Designing a minibinder against a PemK/MazF family toxin

The target is a PemK/MazF family toxin from a type II toxin-antitoxin system of Lactobacillus acetotolerans.

Target sequence: MVKPNDIIIATIGFIDIDMSKQRPVLILQIIGKYYYVFPITSKYKNKSQFIKKHRYCKIKDWEEIGLVKPSWIDIGHLVKINKDKALNENINPIATLSTDDITRLADFILDNNPKIKIQEQFPYKNK

The site combined a target helix running from Thr99 to Asp111, strands carrying Leu28, Gln29, Ile31, Tyr36 and Leu78, and a loop with Pro114, Ile116 and Ile118. The binder was a 64-residue miniprotein with two helices.

Starting binder: DIVFKEKYTKKDVIDLEKEYERISNLFRKELRKRGPNDPLVVKLAAAVFLQKIILPEVIQRHNN

Folding the sequences together gives this model.
Amino acid sequence: MVKPNDIIIATIGFIDIDMSKQRPVLILQIIGKYYYVFPITSKYKNKSQFIKKHRYCKIKDWEEIGLVKPSWIDIGHLVKINKDKALNENINPIATLSTDDITRLADFILDNNPKIKIQEQFPYKNK
Amino acid sequence: DIVFKEKYTKKDVIDLEKEYERISNLFRKELRKRGPNDPLVVKLAAAVFLQKIILPEVIQRHNN
Repeated sequence: MVKPNDIIIATIGFIDIDMSKQRPVLILQIIGKYYYVFPITSKYKNKSQFIKKHRYCKIKDWEEIGLVKPSWIDIGHLVKINKDKALNENINPIATLSTDDITRLADFILDNNPKIKIQEQFPYKNK
Repeated sequence: DIVFKEKYTKKDVIDLEKEYERISNLFRKELRKRGPNDPLVVKLAAAVFLQKIILPEVIQRHNN
């Protein structure tokens, strides 16, 4: 059973094309039938300095918790995942944030106060 | 599931903003004092998150 601050692999759809891919996500909270998650990325260098500073929170202990690359939490995209679909995908946590990284993430979110707009797991609309 | 009123007053918005500030300040204080795994801190984290996601909807419904 997964809990807040666990990292799982989830399938996330693209907004502009009818495709999806599996990617690591941080479980921020579990409320009702939904997981609320932030995407995790290793493609930090491709972003502007503003985005890096205000939206990407580094997982400093990434190696100690078993991630294979330096990784960042994207607090600019909050995704809602239905638990029933997650159970059908056999979700197991691949890591759990360290206590230091949990504290750092909490401070990062509150300090940057991002505009939270909840996104659907599969946001592409049929035509 | 979160249930919203059809409309909110300006006082409702102000009260919710004050509550968010209050609970966020308490969460930071208790997080540093007790650490992230303390049961009180876990509950505060959930409460802060809930307030963060409902406030934009309340503001929108006040403005309508």

All structures and effects described here came from computational prediction, not experiment. Each step modified the running best and was compared with it. Substituted residues are the binder's, and the partners they touch are the target's.

1. Ala45 to Met and Ala46 to Leu enlarged two second-helix residues that grazed Gln29. The pair was predicted to weaken binding greatly. Met45 reached Leu28, Ala106 and Ile109, and Leu46 met Leu28 and Gln29, but the binder shifted and its Arg32 lost a salt bridge to Asp107. The added bulk probably did not fit the original pose.

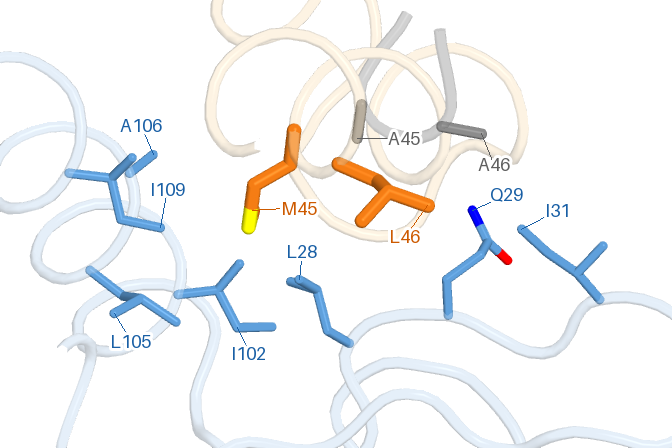
Ala45 to Met and Ala46 to Leu near target Leu28, Gln29, Ala106 and Ile109, with old side chains gray, new ones orange and target residues blue. These views use one predicted model apiece and draw its polar contacts as dashes; the description keeps to bonds found in a majority of the models.

2. Ser24 to Ala, Arg28 to Glu, Pro36 to Tyr and Ala46 to Trp came together. Ser24 had brushed Leu110, Arg28 had touched Leu110 and paired with Asp111, Pro36 had rested on Thr99 and Ile102, and Ala46 had grazed Gln29. The variant was predicted to bind far worse and could not be placed reliably. Charge repulsion between Glu28 and target Asp111 was one possible cause.

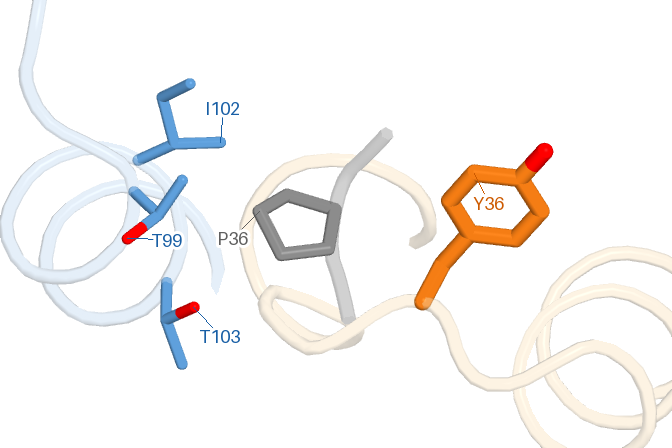
Overlay of Pro36 to Tyr near target Thr99, Ile102 and Thr103.

3. The substitutions were Ser24 to Ala, Phe27 to Met, Asn37 to Gln and Ala45 to Val. Phe27 had covered Ala106 and Leu110, while the others lightly touched Leu110, Thr99 and Gln29, respectively. This set was predicted to be deleterious. Met27 kept its partners and Gln37 hydrogen-bonded to Thr99, but the pose moved and binder Arg28 lost its salt bridge to Asp111, perhaps outweighing the gains.

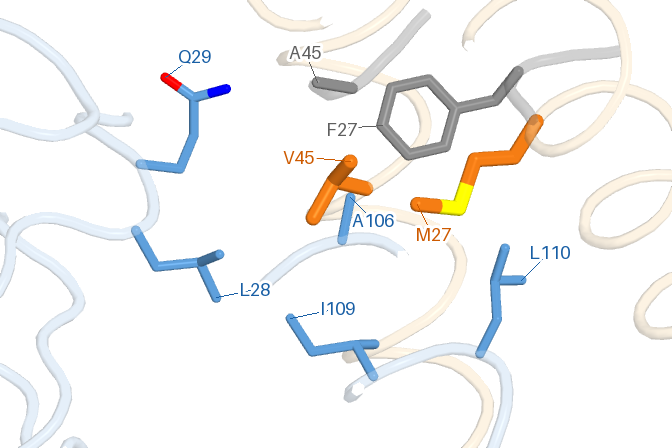
Phe27 to Met and Ala45 to Val near target Leu28, Ala106, Ile109 and Leu110.

4. Asp1 to Glu, Arg28 to Lys, Leu31 to Ser and Phe49 to His were combined. Asp1 had skimmed Tyr34, Arg28 had engaged Leu110 and Asp111, Leu31 had touched Thr103, and Phe49 had lain across the strands. Binding was predicted to weaken sharply, and no dependable complex emerged. Lost hydrophobic contact may have contributed.

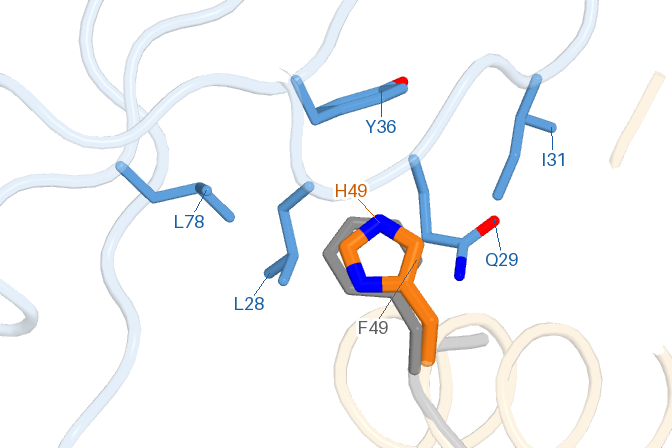
Overlay of Phe49 to His near target Leu28, Gln29, Ile31, Tyr36 and Leu78.

5. Ser24 to Ala, Phe27 to His and Pro36 to Gly altered residues facing the target helix. They accompanied Lys52 to Asn, where the lysine had touched Ile116 and hydrogen-bonded to Asn113 and the Pro114 backbone. The result was predicted to bind much worse. Its placement was uncertain, possibly because several anchors changed at once.

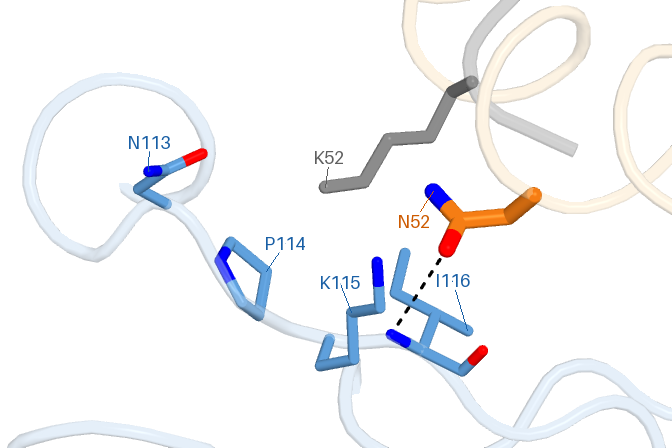
Lys52 to Asn near target Asn113, Pro114 and Ile116.

6. Pro36 to Tyr and Asn37 to Gln changed the loop between the binder's helices, where Pro36 had met Thr99 and Ile102 and Asn37 had brushed Thr99. They were predicted to be strongly deleterious, leaving no trustworthy pose. Proline restricts the backbone, so its loss may have loosened the turn.

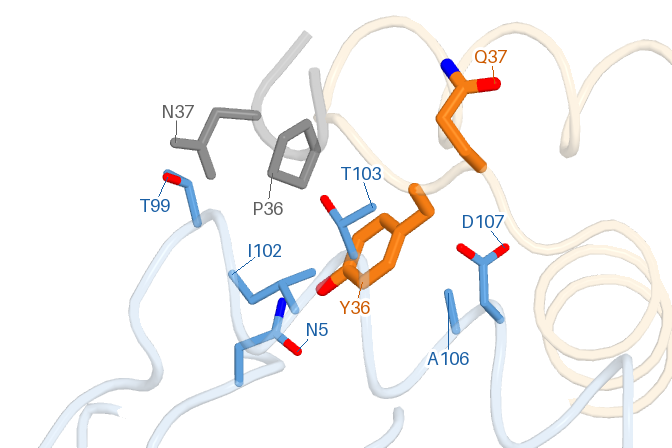
Overlay of Pro36 to Tyr and Asn37 to Gln near target Thr99, Ile102 and Thr103.

7. Arg32 to Tyr replaced a salt-bridge partner of Asp107, and Phe49 to Thr replaced the ring against Leu28, Gln29, Ile31, Tyr36 and Leu78. The pair was predicted to strengthen binding greatly and became the running best. Tyr32 had no stable partner, and Thr49 met Ile109. The binder shifted, bringing its Ile53 onto Leu28, Phe38 and Leu78, and its Ile2 and Phe4 onto Ile31. The gain probably came from this new seating, though neither substitution was tested alone.

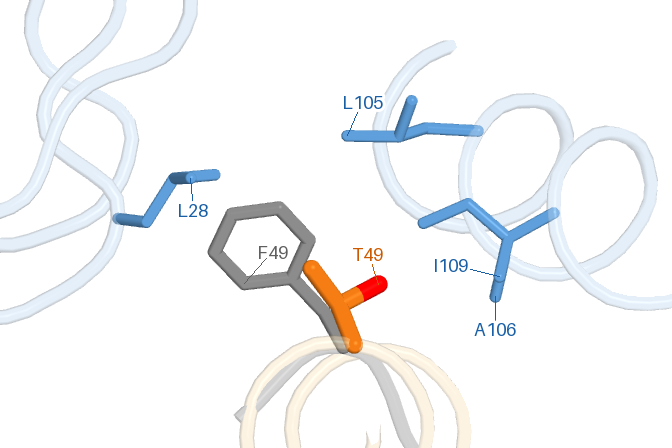
Overlay of Phe49 to Thr near target Leu28, Leu105, Ala106 and Ile109.

8. Phe27 to His, Ala45 to Gly, Thr49 to Ile and Ile54 to Val followed. Phe27 had spanned Thr103, Ala106, Asp107 and Leu110, Ala45 had touched Ile102, Thr49 had met Ile109, and Ile54 had grazed Ile31. The variant was predicted to bind far worse. His27 retained only Leu110, Ile49 made glancing contacts, and Gly45 and Val54 made no lasting ones. Thinner packing and glycine's poor helix propensity were plausible causes.

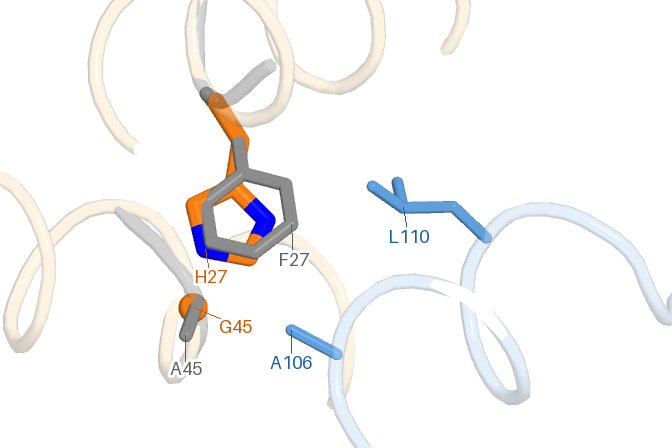
Overlay of Phe27 to His and Ala45 to Gly, with target Ala106 and Leu110.

9. Phe27 to Tyr added a hydroxyl to the ring on the target helix, and Pro56 to Ile replaced a residue against Ile116 and Ile118. Together they were predicted to be neutral and were not kept. Tyr27 hydrogen-bonded to Asp107 and the Thr103 backbone, while Ile56 kept proline's partners. Backbone hydrogen bonds lost by binder Arg28 and Asn37 may have offset the gains.

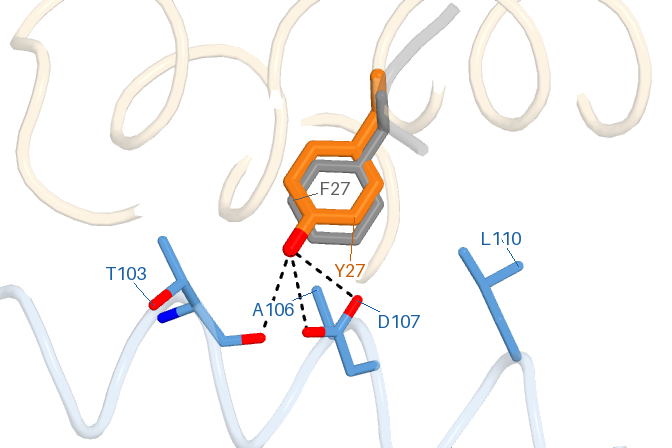
Phe27 to Tyr near target Thr103, Ala106, Asp107 and Leu110.

10. Val41 to Asn, Val42 to Thr, Val48 to Ile and Glu57 to Trp all lay in the second helix. The valines had faced the target helix, and Glu57 had touched Ile118 and paired with Lys80. The set was predicted to weaken binding severely, with no reliable pose. Tryptophan could not have kept the salt bridge, although its share of the effect was unknown.

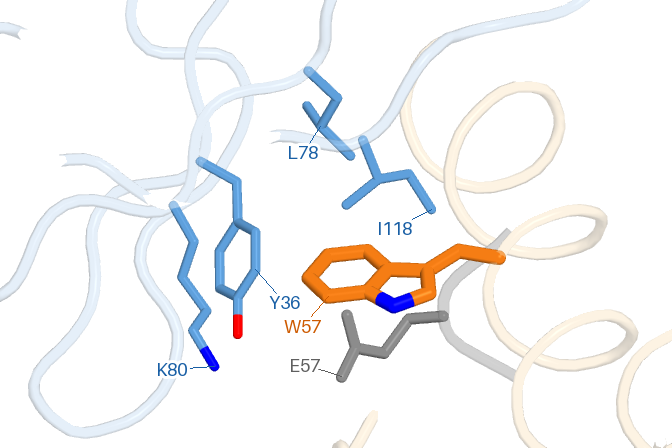
Glu57 to Trp near target Tyr36, Leu78, Lys80 and Ile118.

11. Next came Ile2 to Asn, Leu31 to Lys, Val42 to Tyr and Ile53 to Arg. Ile2 had contacted Gln29 and Ile31, Leu31 had touched Thr103, Val42 had met Thr99 and Ile102, and Ile53 had sat against Leu28, Phe38 and Leu78. This variant was predicted to bind much worse, and its position was unresolved. A charged arginine in that hydrophobic patch was a likely contributor.

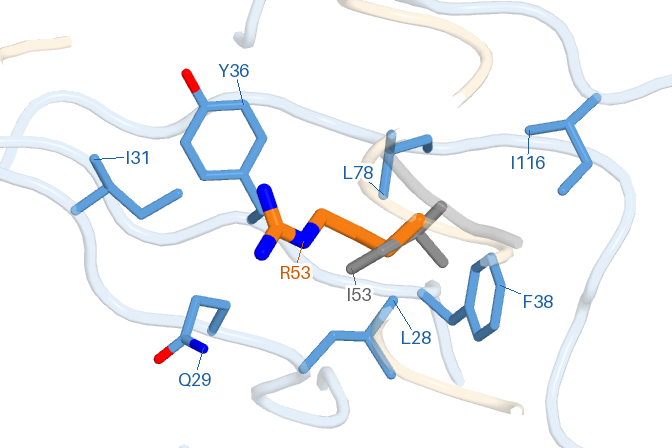
Ile53 to Arg near target Leu28, Phe38 and Leu78.

12. Leu31 to Lys, beside Thr103, was paired with Lys52 to Phe. Lys52 had lain along Ile109, Pro114 and Ile116, hydrogen-bonding to Asn113 and the Pro114 backbone. Binding was predicted to stay about the same, so the running best stood. Lys31 gained a salt bridge to Asp107, while Phe52 touched Ile109 and Pro114 without the hydrogen bonds, apparently an even trade.

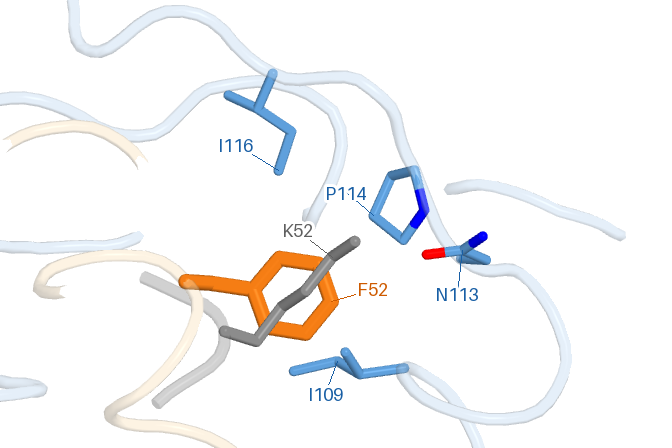
Lys52 to Phe near target Ile109, Asn113, Pro114 and Ile116.

13. Thr49 to Phe restored the original ring at a position touching Ile109, and Ile53 to Val shortened the side chain against Leu28, Phe38 and Leu78. The pair was predicted to be highly deleterious. Phe49 returned to its starting partners on the strands, Val53 moved to Ile118, and binder Ile2 and Phe4 left Ile31. The binder seemed to have slipped back toward its original pose.

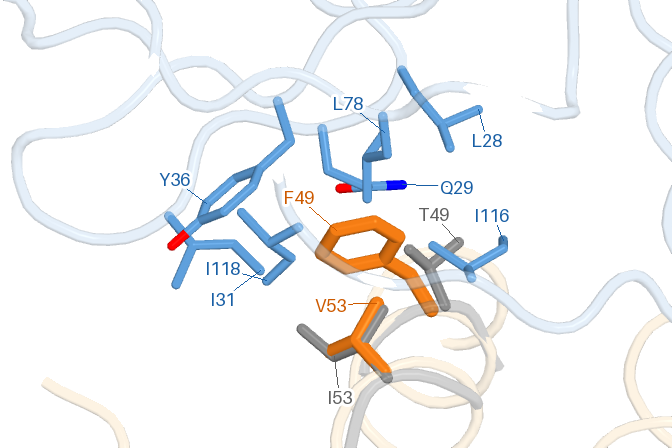
Overlay of Thr49 to Phe and Ile53 to Val near target Leu28, Ile31, Tyr36 and Ile118.

14. Ala47 to Glu, Thr49 to Phe, Lys52 to Phe and Pro56 to Ile were made together. Ala47 had lacked a stable partner, Thr49 had met Ile109, and Lys52 and Pro56 had engaged the target loop. The combination was predicted to bind better and became the running best. Phe49 now nestled among Leu28, Ile102, Leu105, Ala106 and Ile109. Phe52 met Phe38, Ile109, Pro114 and Ile116, Ile56 spanned Ile116 to Ile118, and Glu47 stayed clear of the target. Fuller hydrophobic packing probably helped, and the contrast with step 13 suggested that the value of Phe49 depended on its neighbours.

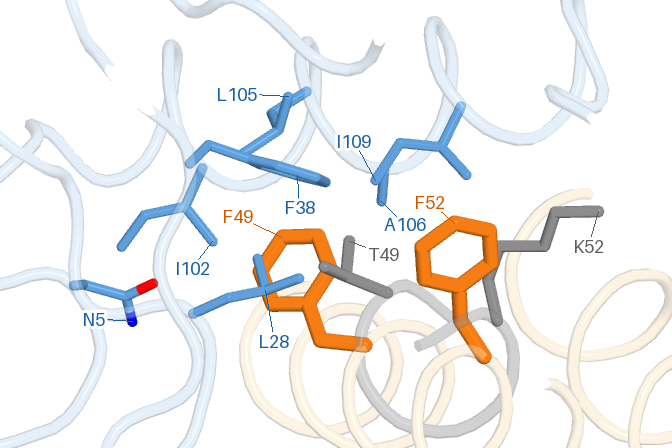
Lys52 to Phe and Thr49 to Phe near target Leu28, Phe38, Leu105 and Ile109.

15. Asn37 to Ser altered a residue hydrogen-bonded to Thr99 and the Asp100 backbone, and Ile53 to Asn altered one against Leu28, Gln29, Ile31 and Tyr36. The pair was predicted to be neutral and was not adopted. Ser37 bonded to Asp100, and Asn53 lost Leu28 but kept its other partners. Binder Phe52 picked up Leu28, perhaps compensating.

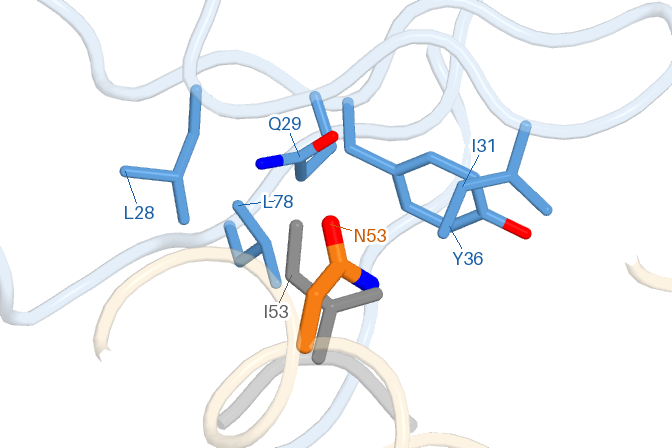
Ile53 to Asn near target Leu28, Gln29, Ile31 and Tyr36.

16. Phe4 to Tyr and Val41 to Asn changed residues that had leaned on Ile31 and grazed Thr103, respectively. They were predicted to weaken binding. Tyr4 only brushed Ile31 and Tyr36, Asn41 still grazed Thr103, and binder Pro36 and Asn37 lost hydrogen bonds to Thr103 and Thr99. Greater polarity may have loosened either region.

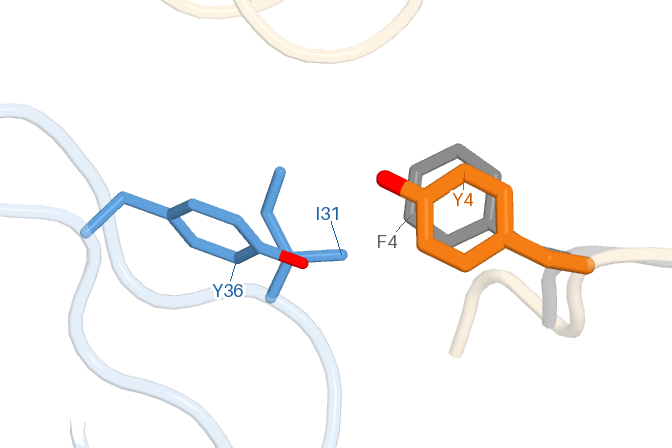
Phe4 to Tyr near target Ile31 and Tyr36.

17. Phe27 to Tyr, Leu31 to Lys and Val41 to Ile changed residues facing Thr103 or Asp107. Alongside them, Gln60 to Asp replaced a residue that touched Lys117 and hydrogen-bonded to the Ile118 backbone. Binding was predicted to be essentially unchanged, and the running best remained. Tyr27 and Lys31 both bonded to Asp107, but binder Arg28 let go of it and Asp60 lost contact with the target. The new bonds seemed merely to replace old ones.

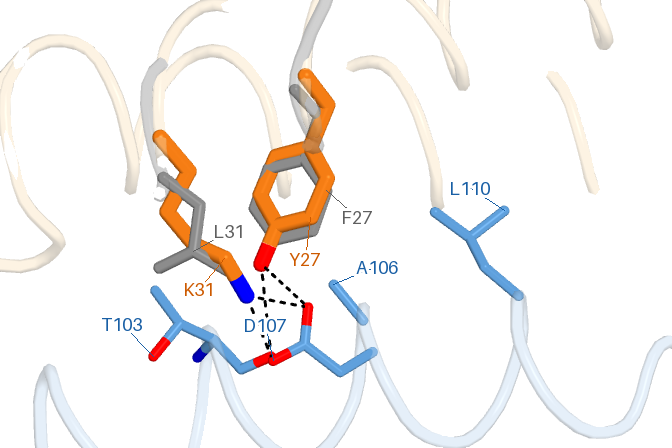
Phe27 to Tyr and Leu31 to Lys near target Thr103, Ala106, Asp107 and Leu110.

18. Phe27 to Gln, Arg28 to Tyr, Ala45 to Phe and Gln60 to Leu were combined. Phe27 had covered the target helix, Arg28 had paired with Asp107 and Asp111, Ala45 had touched Thr103, and Gln60 had held Lys117 and Ile118. The variant was predicted to bind far worse and found no convincing placement. Lost salt bridges and crowding at position 45 were both plausible causes.

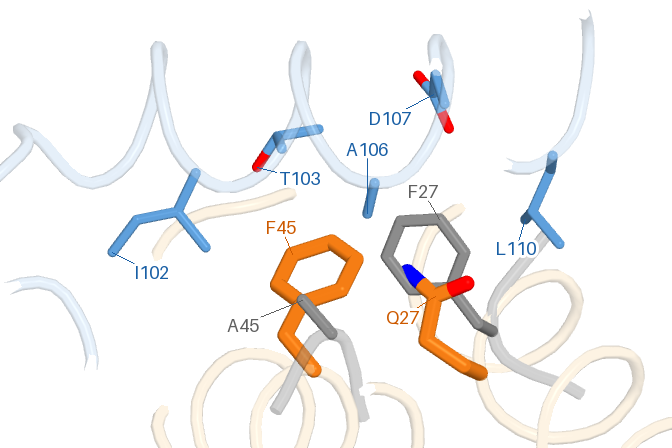
Ala45 to Phe and Phe27 to Gln near target Ile102, Thr103, Ala106 and Leu110.

The best design overall came from step 14 and was predicted to bind far better than the start, with a confidently modelled interface. It carried Arg32 to Tyr, Ala47 to Glu, Lys52 to Phe and Pro56 to Ile, with position 49 back at phenylalanine.

Final binder: DIVFKEKYTKKDVIDLEKEYERISNLFRKELYKRGPNDPLVVKLAAEVFLQFIILIEVIQRHNN

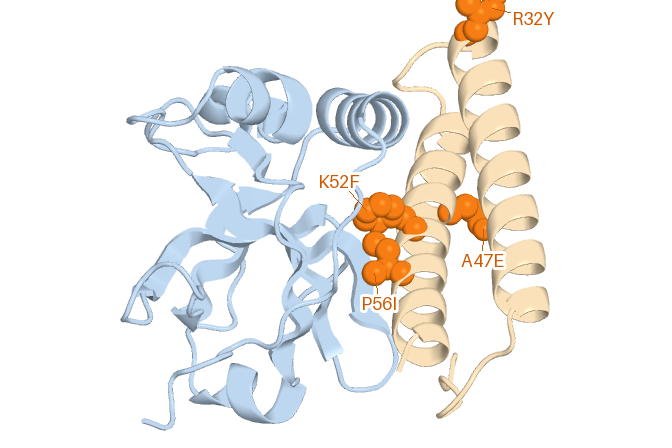
The final complex, with the target pale blue, the binder pale orange and side chains that differ from the start as orange spheres.

The predictions favored a hydrophobic second helix seated between the target's helix and strands. Binder Phe49 lay by Leu28, Leu105 and Ile109, Phe52 by Phe38 and Pro114, and Ile56 along Ile116 to Ile118. Position 53 covered the strands with isoleucine, though asparagine was tolerated in one combination. On the first helix, the predictions favored phenylalanine or tyrosine at 27, over target Ala106 and Leu110, and arginine at 28, facing Asp107 and Asp111. At the edges, binder Phe4 touched Ile31 and Glu57 paired with Lys80.

Variants were predicted to fare worse when they replaced binder Pro36, Arg28 or Ala45, put a nonaromatic residue or histidine at 27, or placed bulk at 46 or a charge at 53. Extra bonds to target Asp107 brought no net gain. All these substitutions were made in groups, so the preferences remained inferences about individual positions.